# Mutating a nanobody against a gamma-glutamylcyclotransferase family protein

The target is a gamma-glutamylcyclotransferase family protein from unclassified Spirochaetota.

Target sequence: MLLFVYGSLMKHAPNHYVIAQQAKFVAQGTIRAVLYDLGIGFPGAIEDKNAEGVYGEVYELPDSELEGLDQFEGCDPVDKANSLYYRKITEVTTFKKETLKAWVYFLVPSRLKTFTSEKITGGRWQ

Starting nanobody, numbered sequentially along the chain: QVQLVESGGGSVQAGGSLRLSCAASGSTSSIKAVGWFRQAPGKEREGVAALLTAYGITYYANSVKGRFTVSLDNAKNTVYLQMNSLKPEDTALYYCAASDNGYGLGIHPKVYSYWGQGTQVTVSA

Backbone model:
């Protein structure tokens, strides 16, 4: 499977070690979303097809890693009320202007008001 | 440093309830998330529930959702796990865990840096 990461799992981010052993780098690119700083040390992206984009990295991982990623992200794929993030296969535009389809963990939109959040201009986490 | 001490384990019949406690001490203001884990004999440690301390946001494993509730008493620096409708499959050593680093909500053991020694829960048929 392909995974797009835009926050703490990125290569130079503190939690990259969670995927590092199994992950193979594929591309850098963007998704159509608005990025927020949640004020707690990690970001959340809200889907928005009209937004300028969120920067991230695409990795290839074994399909067997998906359950562990759900547990890491606090994602219940059938119950958003039991979730911080939901996941969706999303179109990624690479820096070479090619398209890929990858899993993306988006912030459940109702969670945004729970945080003292700020929009990140430029769509890039640290 | 953070120390975590679990209590409230014991034996109960199926359908019963227990409340586990996790008392935190040391540098507790640095804690951003807490979690409950369990390990049955011969099995890997698995995540049960997590709580993001500043916001009260929770996440539960599917096997316990609707039966278990995690909560926090900030005044006592104590995290609770209320376990209702207990099943023999819930028999395990239960661990409290805490995270002070930059990524917070989940039931994956890699999230957590501090661990208690565990309290035994035994559920008889």
């Amino acid at each position: 499977m392909l995974l797009f990461v835009y926050g703490s799992l990125m290569k130079h981010a503190p939690n990259h070690y969670v995927i590092a052993q199994q992950a193979k780098f594929v591309a850098q690119g963007t998704i159509r979303a608005v990025l927020y700083d949640l004020g707690i040390g990690f970001p959340g992206a809200i889907e928005d097809k009209n937004a300028e984009g969120v920067y991230g990295e695409v990795y290839e991982l074994p399909d067997s890693e998906l359950e562990g990623l759900d547990q890491f992200e606090g994602c219940d794929p059938v119950d958003k009320a039991n979730s911080l993030y939901y996941r969706k296969i999303t179109e990624v535009t690479t820096f070479k202007k090619e398209t890929l389809k990858a899993w993306v963990y988006f912030l459940v939109p109702s969670r945004l008001k729970t945080f003292t959040s700020e929009k990140i201009t430029g769509g890039r986490w640290q | 440093q953070v120390q975590l001490v679990e209590s409230g384990g014991g034996s109960v019949q199926a359908g019963g309830s227990l409340r586990l406690s996790c008392a935190a001490s040391g540098s507790t203001s640095s804690i951003k998330a807490v979690g409950w884990f369990r390990q049955a004999p011969g099995k890997e440690r698995e995540g049960v529930a997590a709580l993001l301390t500043a916001y009260g946001i929770t996440y539960y494993a599917n096997s316990v959702k609707g039966r278990f509730t995690v909560s926090l008493d900030n005044a006592k620096n104590t995290v609770y796990l209320q376990m209702n409708s207990l099943k023999p499959e819930d028999t395990a050593l239960y661990y409290c865990a805490a995270s002070d680093n930059g990524y917070g909500l989940g039931i994956h053991p890699k999230v957590y840096s501090y661990w208690g020694q565990g309290t035994q829960v035994t559920v008889s048929a």

All structures and binding outcomes here are computed predictions rather than measurements.

## Variant 1

Q: What does Y55L do in the binder's CDR2?

A: It is expected to hurt greatly. Tyr55 rests against target Ile40, Thr114 and Phe115. The smaller leucine loses Ile40, and binder Ile57, Tyr59 and Tyr60 also shed contacts, suggesting that the disturbance spreads.

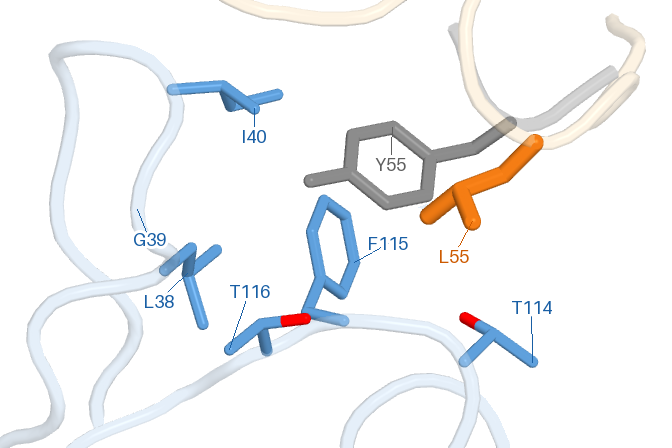
Y55L near target Ile40, Thr114 and Phe115, with the old side chain gray, the new one orange and target residues blue. Dashes in these pictures mark polar contacts in a single prediction; the text follows the consensus of the predictions, so the two can differ.

## Variant 2

Q: How does Y59Q, also in CDR2, fare?

A: The mutation is predicted to be strongly deleterious. Tyr59 lies against target Gln71, Gly74, Cys75, Asp76 and Asn82 and hydrogen-bonds to the Cys75 backbone. With glutamine, the binder cannot be placed reliably, perhaps because this surface needs a broad ring.

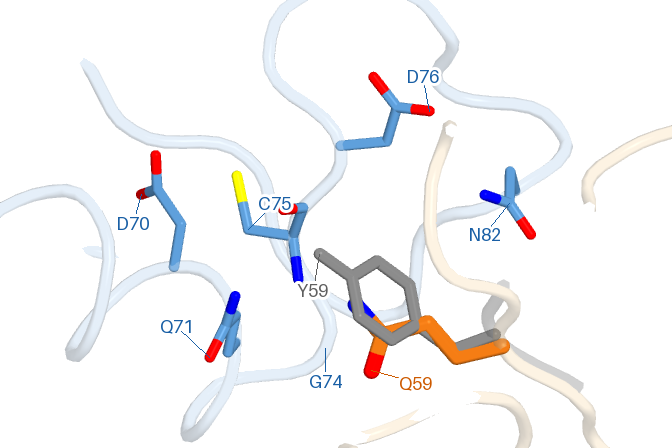
Y59Q beside target Gly74, Cys75 and Asp76.

## Variant 3

Q: What happens with L52G and Y59R together in CDR2?

A: They are expected to hurt badly. Glycine removes the side chain that meets target Phe115, while arginine replaces the ring beside target Cys75. No dependable complex emerges, and the blame cannot be divided.

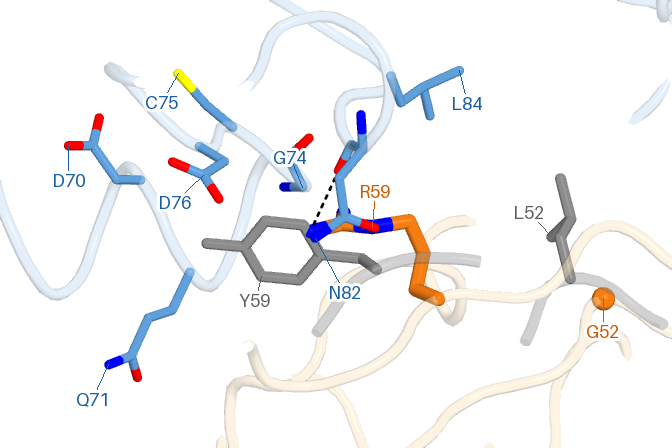
L52G and Y59R with target Cys75, Asp76 and Leu84.

## Variant 4

Q: What if Y55E puts an acid in CDR2?

A: This is predicted to be beneficial and becomes the best design so far. Glutamate keeps target Phe115 but gives up Ile40 and Thr114, and binder Ile57 and His108 lose contacts too. These losses do not explain the gain. Since leucine fares poorly here, the position may favor a polar group.

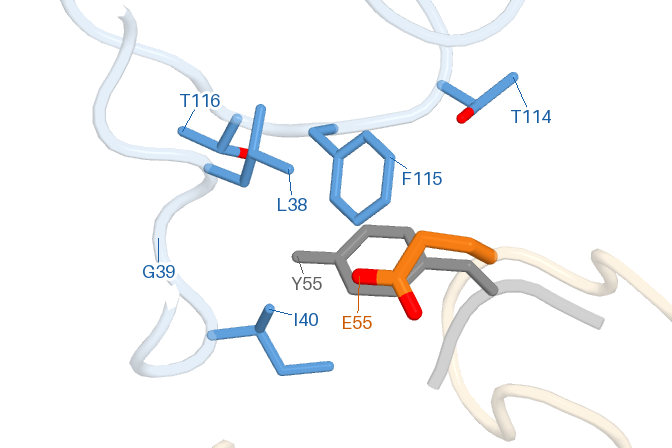
Y55E near target Ile40, Thr114 and Phe115.

## Variant 5

Q: With Glu55 carried forward, what does G104D do in CDR3?

A: It is expected to hurt severely. Gly104 just grazes target Asn15, Phe42 and Phe72, and the variant has no convincing binding mode. There may be too little room for a charged side chain beside those rings.

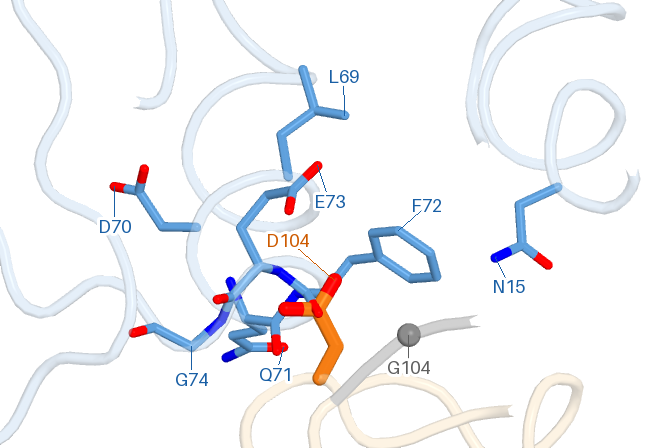
G104D laid onto the earlier design's pose, near target Asn15, Phe72 and Glu73.

## Variant 6

Q: And G102M, at another CDR3 glycine?

A: The change is predicted to be neutral and is not kept. Gly102 only brushes target Ile40, Gly41 and Phe42, whereas methionine settles against Ile40 and Phe42. Added hydrophobic contact does not automatically improve a design.

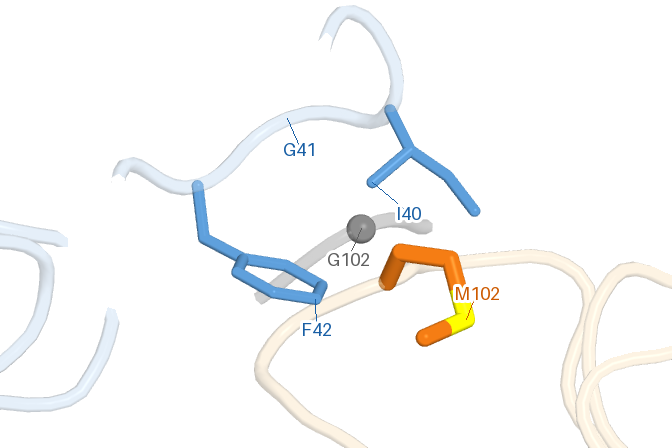
G102M beside target Ile40, Gly41 and Phe42.

## Variant 7

Q: How do K32A in CDR1 and L52F in CDR2 combine?

A: A strongly deleterious effect is predicted. In the best design so far, Lys32 touches target Ile40 and Leu52 touches target Phe115. Shortening one and enlarging the other leaves the binder's placement uncertain, and either could be responsible.

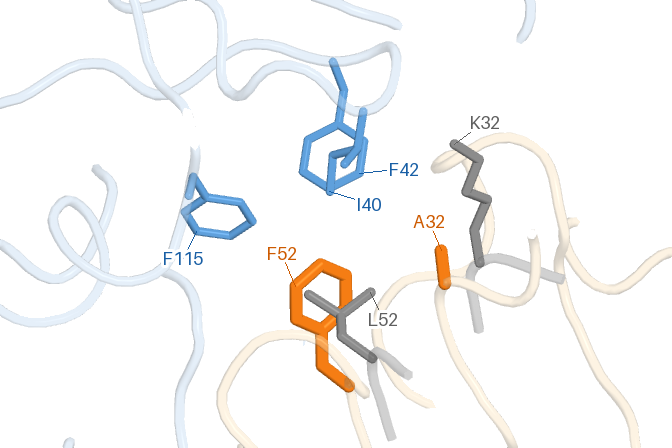
K32A and L52F with target Ile40, Phe42 and Phe115.

## Variant 8

Q: What about L52W in CDR2 with H108M in CDR3?

A: The pair is expected to hurt considerably. Tryptophan trades target Phe115 for Leu84, while methionine keeps histidine's contact with target Phe72 and adds Val18. Other CDR3 contacts grow too, so leaving Phe115 may be the cost, though neither mutation is tested alone.

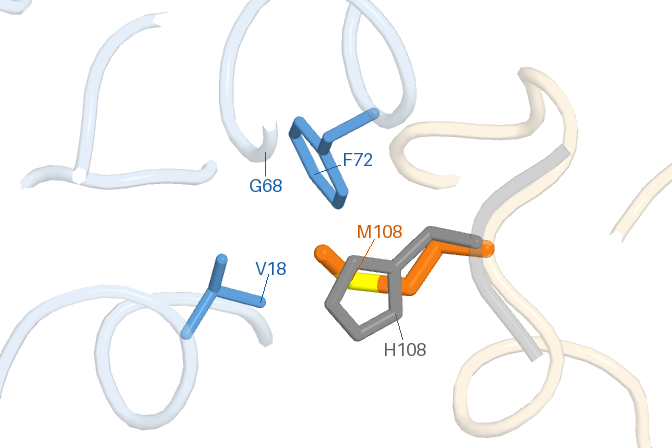
H108M near target Val18, Gly68 and Phe72.

## Variant 9

Q: What follows from E55L in CDR2 plus H108P in CDR3?

A: Together they are predicted to be highly deleterious. Glu55 and His108 meet target Phe115 and Phe72 respectively, but the variant finds no reliable fit. Leucine is already disfavored at binder position 55, and proline may also distort CDR3.

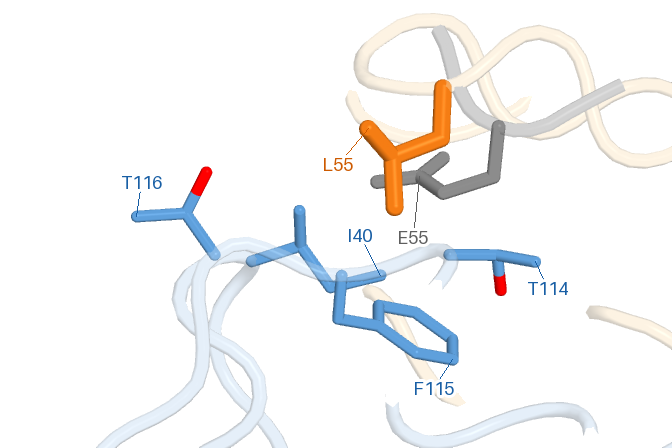
E55L beside target Ile40, Thr114 and Phe115.

## Variant 10

Q: What is the effect of I57A in CDR2?

A: It is expected to hurt a great deal. Ile57 leans on target Arg111 and Phe115, while alanine scarcely reaches Arg111. The branched hydrophobic side chain probably fills space that a methyl group cannot.

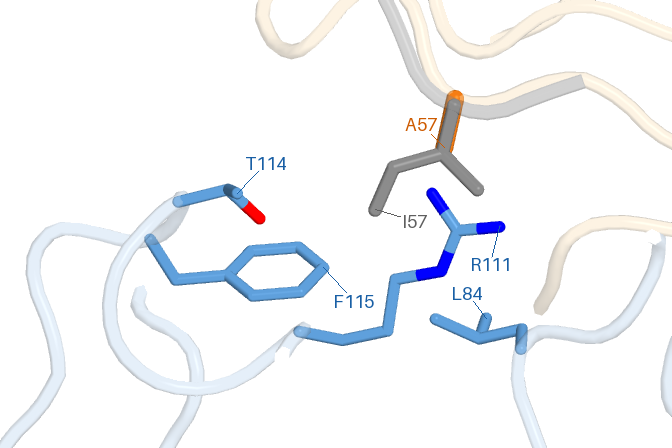
I57A near target Arg111 and Phe115.

## Variant 11

Q: How does the binder respond to I57Y in CDR2 with Y103L in CDR3?

A: The combination is predicted to be markedly deleterious. Tyr57 hydrogen-bonds to the backbone of target Gly74 and Leu84 but loses Phe115. Leu103 stays against target Pro14 and Asn15 and adds Gly41, yet lacks the backbone hydrogen bonds Tyr103 makes to Ser8 and Asn15. Either loss might outweigh the gains.

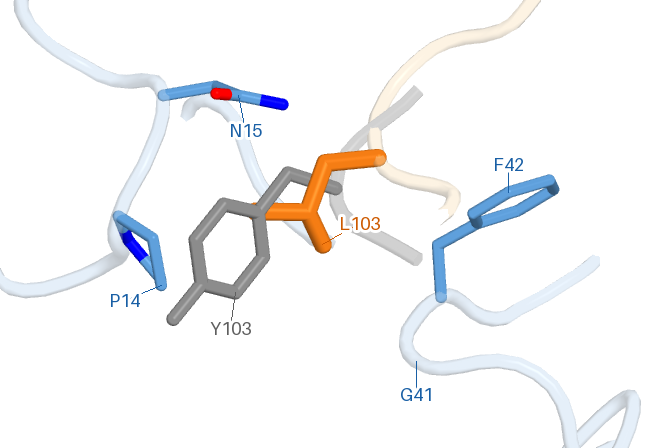
Y103L near target Pro14, Asn15 and Gly41.

## Variant 12

Q: What do Y103E and K110R do in CDR3?

A: They are expected to make little difference and are not carried forward. Glu103 hydrogen-bonds to target Asn15 but leaves Ser8 and Pro14. Arg110 still touches target Tyr17, without the backbone hydrogen bond of Lys110. Binder Glu55 gains target Thr114, possibly offsetting these losses.

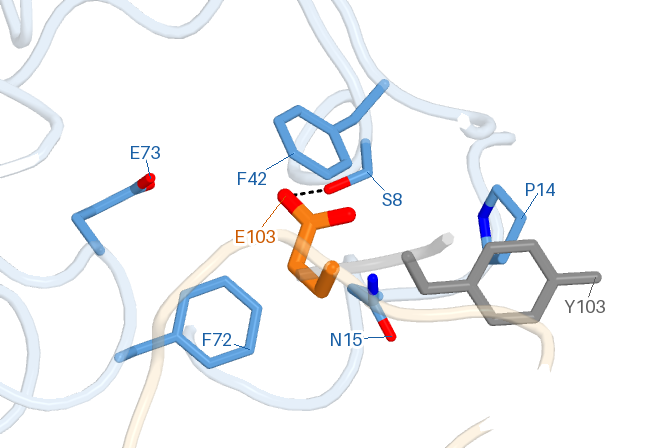
Y103E beside target Ser8, Pro14 and Asn15.

## Variant 13

Q: What about Y103F and L105K in the same loop?

A: This pair is expected to help, and both join Glu55 in the best design so far. Leu105 touches target Leu84 and shares a backbone hydrogen bond with Gly74. Lysine drops that bond but lies along target Phe42, Phe72, Leu84 and Tyr85 and forms a salt bridge with Glu73. Phe103 contacts target Ser8, Pro14 and Asn15 without the earlier hydrogen bonds, and binder Lys110 loses its hydrogen bond to target Tyr17.

Lysine plausibly suits this site because its hydrocarbon stem covers nonpolar residues while its charged tip meets the acid. Its contribution cannot, however, be separated from that of Phe103.

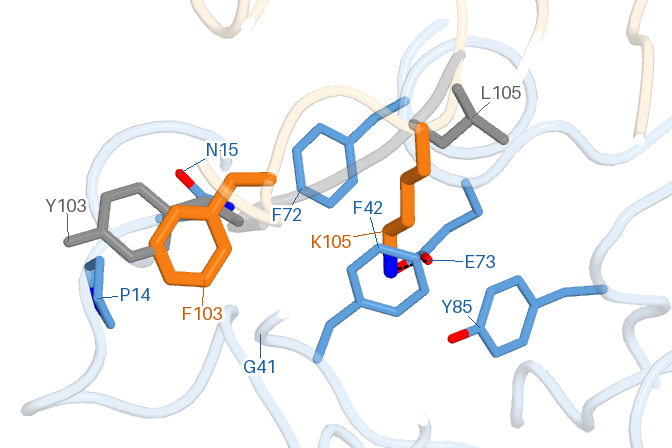
Y103F and L105K among target Asn15, Phe42, Glu73 and Tyr85.

## Variant 14

Q: How does the neighboring CDR3 mutation G106V fare?

A: It is predicted to be severely deleterious. Gly106 skims target Gln71, Phe72 and Gly74, and valine leaves no trustworthy docking arrangement. Its branched side chain may crowd the target or prevent a backbone turn that glycine allows.

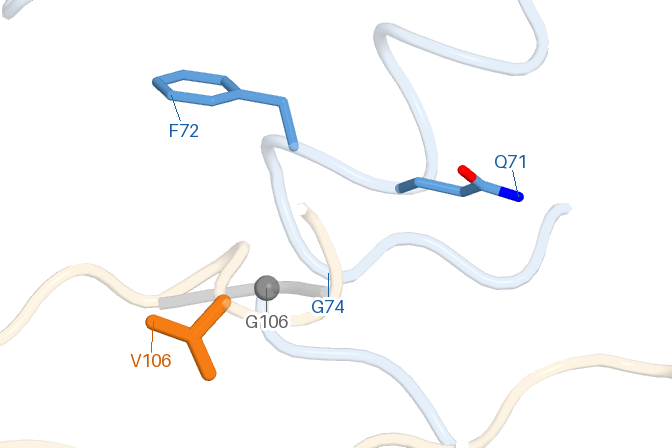
G106V laid onto the earlier design's pose, beside target Gln71, Phe72 and Gly74.

## Variant 15

Q: Back in CDR2, what does Y59N do?

A: Asparagine is expected to hurt sharply. It removes the ring spanning target Gly74 to Asp76 and the hydroxyl available to the Cys75 backbone. As with glutamine, no well-defined complex results, suggesting that an amide cannot stand in for tyrosine.

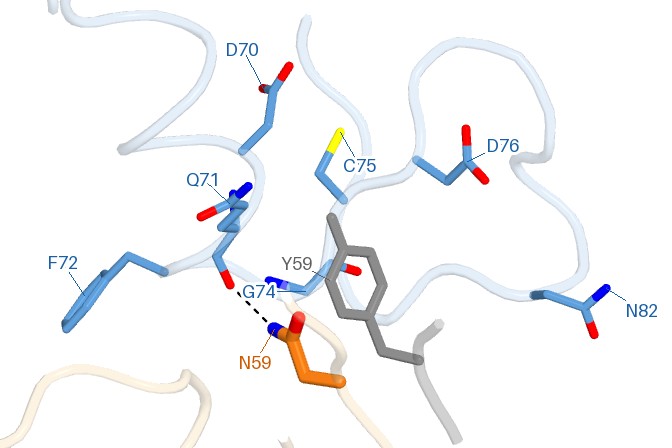
Y59N near target Gly74, Cys75 and Asp76.

## Variant 16

Q: What comes of I107V with H108F in CDR3?

A: A beneficial effect is predicted, and both are kept. Valine preserves isoleucine's packing and backbone hydrogen bond with target Gln71. Phe108 retains target Phe72 and adds Val18, a nonpolar patch that may suit it better than histidine. Elsewhere, binder Phe103 gains target Phe42, while binder Tyr59 loses its hydrogen bond. The credit belongs to the pair.

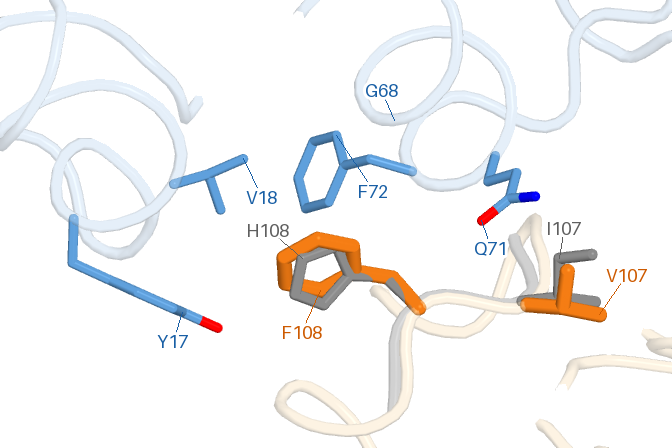
I107V and H108F with target Val18, Gln71 and Phe72.

## Variant 17

Q: What if E55L in CDR2 accompanies N101Q in CDR3?

A: They are expected to hurt substantially. Glu55 touches target Phe115, Asn101 has no consistent partner, and the variant cannot be positioned with confidence. Leucine is the likelier cause given Variant 1, though Gln101 may contribute.

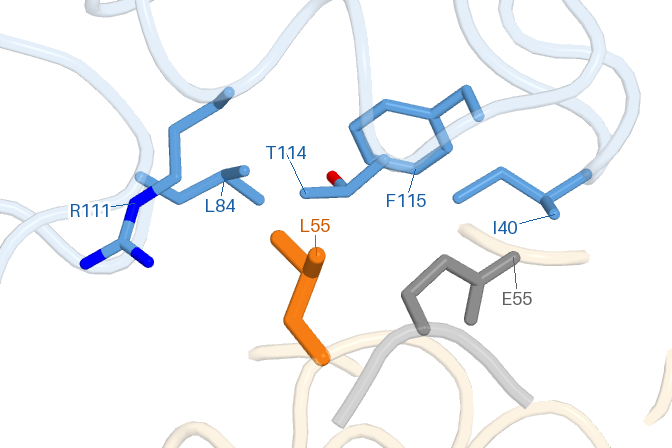
E55L near target Ile40, Arg111 and Phe115.

## Variant 18

Q: How do K105F and K110V fare in CDR3?

A: They are predicted to be strongly deleterious. Phe105 touches target Phe42, Gly74 and Leu84 but forfeits Phe72, Tyr85 and the Glu73 salt bridge. Val110 maintains the contact with target Tyr17, which points to the loss of Lys105 without proving it responsible.

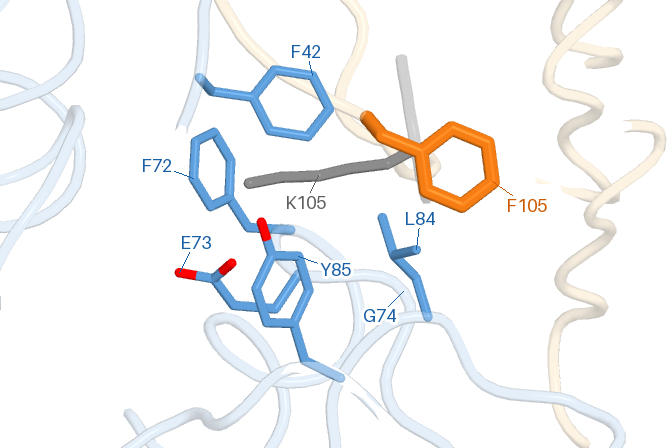
K105F among target Phe42, Glu73 and Leu84.

## What the target wants from a binder

The best design overall carries Y55E, Y103F, L105K, I107V and H108F, which together are expected to help greatly relative to the start.

Final sequence: QVQLVESGGGSVQAGGSLRLSCAASGSTSSIKAVGWFRQAPGKEREGVAALLTAEGITYYANSVKGRFTVSLDNAKNTVYLQMNSLKPEDTALYYCAASDNGFGKGVFPKVYSYWGQGTQVTVSA

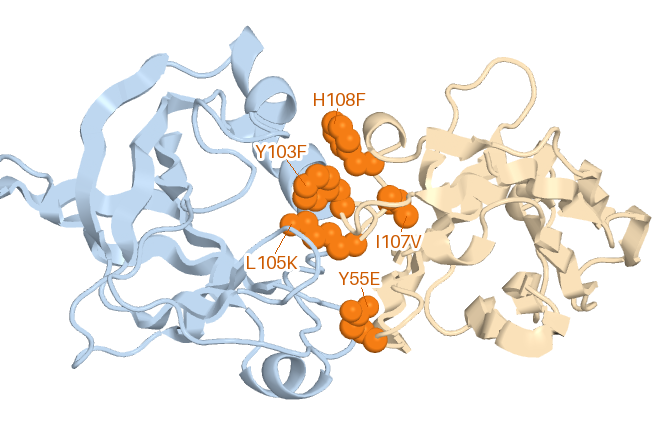
The final complex, with the target pale blue, the binder pale orange and side chains that differ from the start as orange spheres.

In CDR3, the predictions favor a long, positive Lys105 reaching past nonpolar residues to target Glu73. It is accompanied by aromatic Phe103 against target Pro14, Asn15 and Phe42, and Phe108 against target Val18 and Phe72. Binder Val107 supplies a backbone hydrogen bond to target Gln71, while binder Lys110 and Val111 cover target Tyr17 and Phe72.

In CDR2, they favor aliphatic Leu52 and Ile57 and acidic Glu55 around target Phe115, with the Tyr59 ring over target Gly74 to Asp76. In the framework, left unmutated, Tyr60 hydrogen-bonds through its backbone to target Asn82, and Lys65 forms salt bridges with target Asp76 and Asp79.

The predictions argue against leucine at binder position 55, alanine at 57 and amides at 59, and for keeping glycine at 104 and 106. Replacing binder Leu52 or Lys105 also looks unfavorable, although that evidence comes only from paired mutations.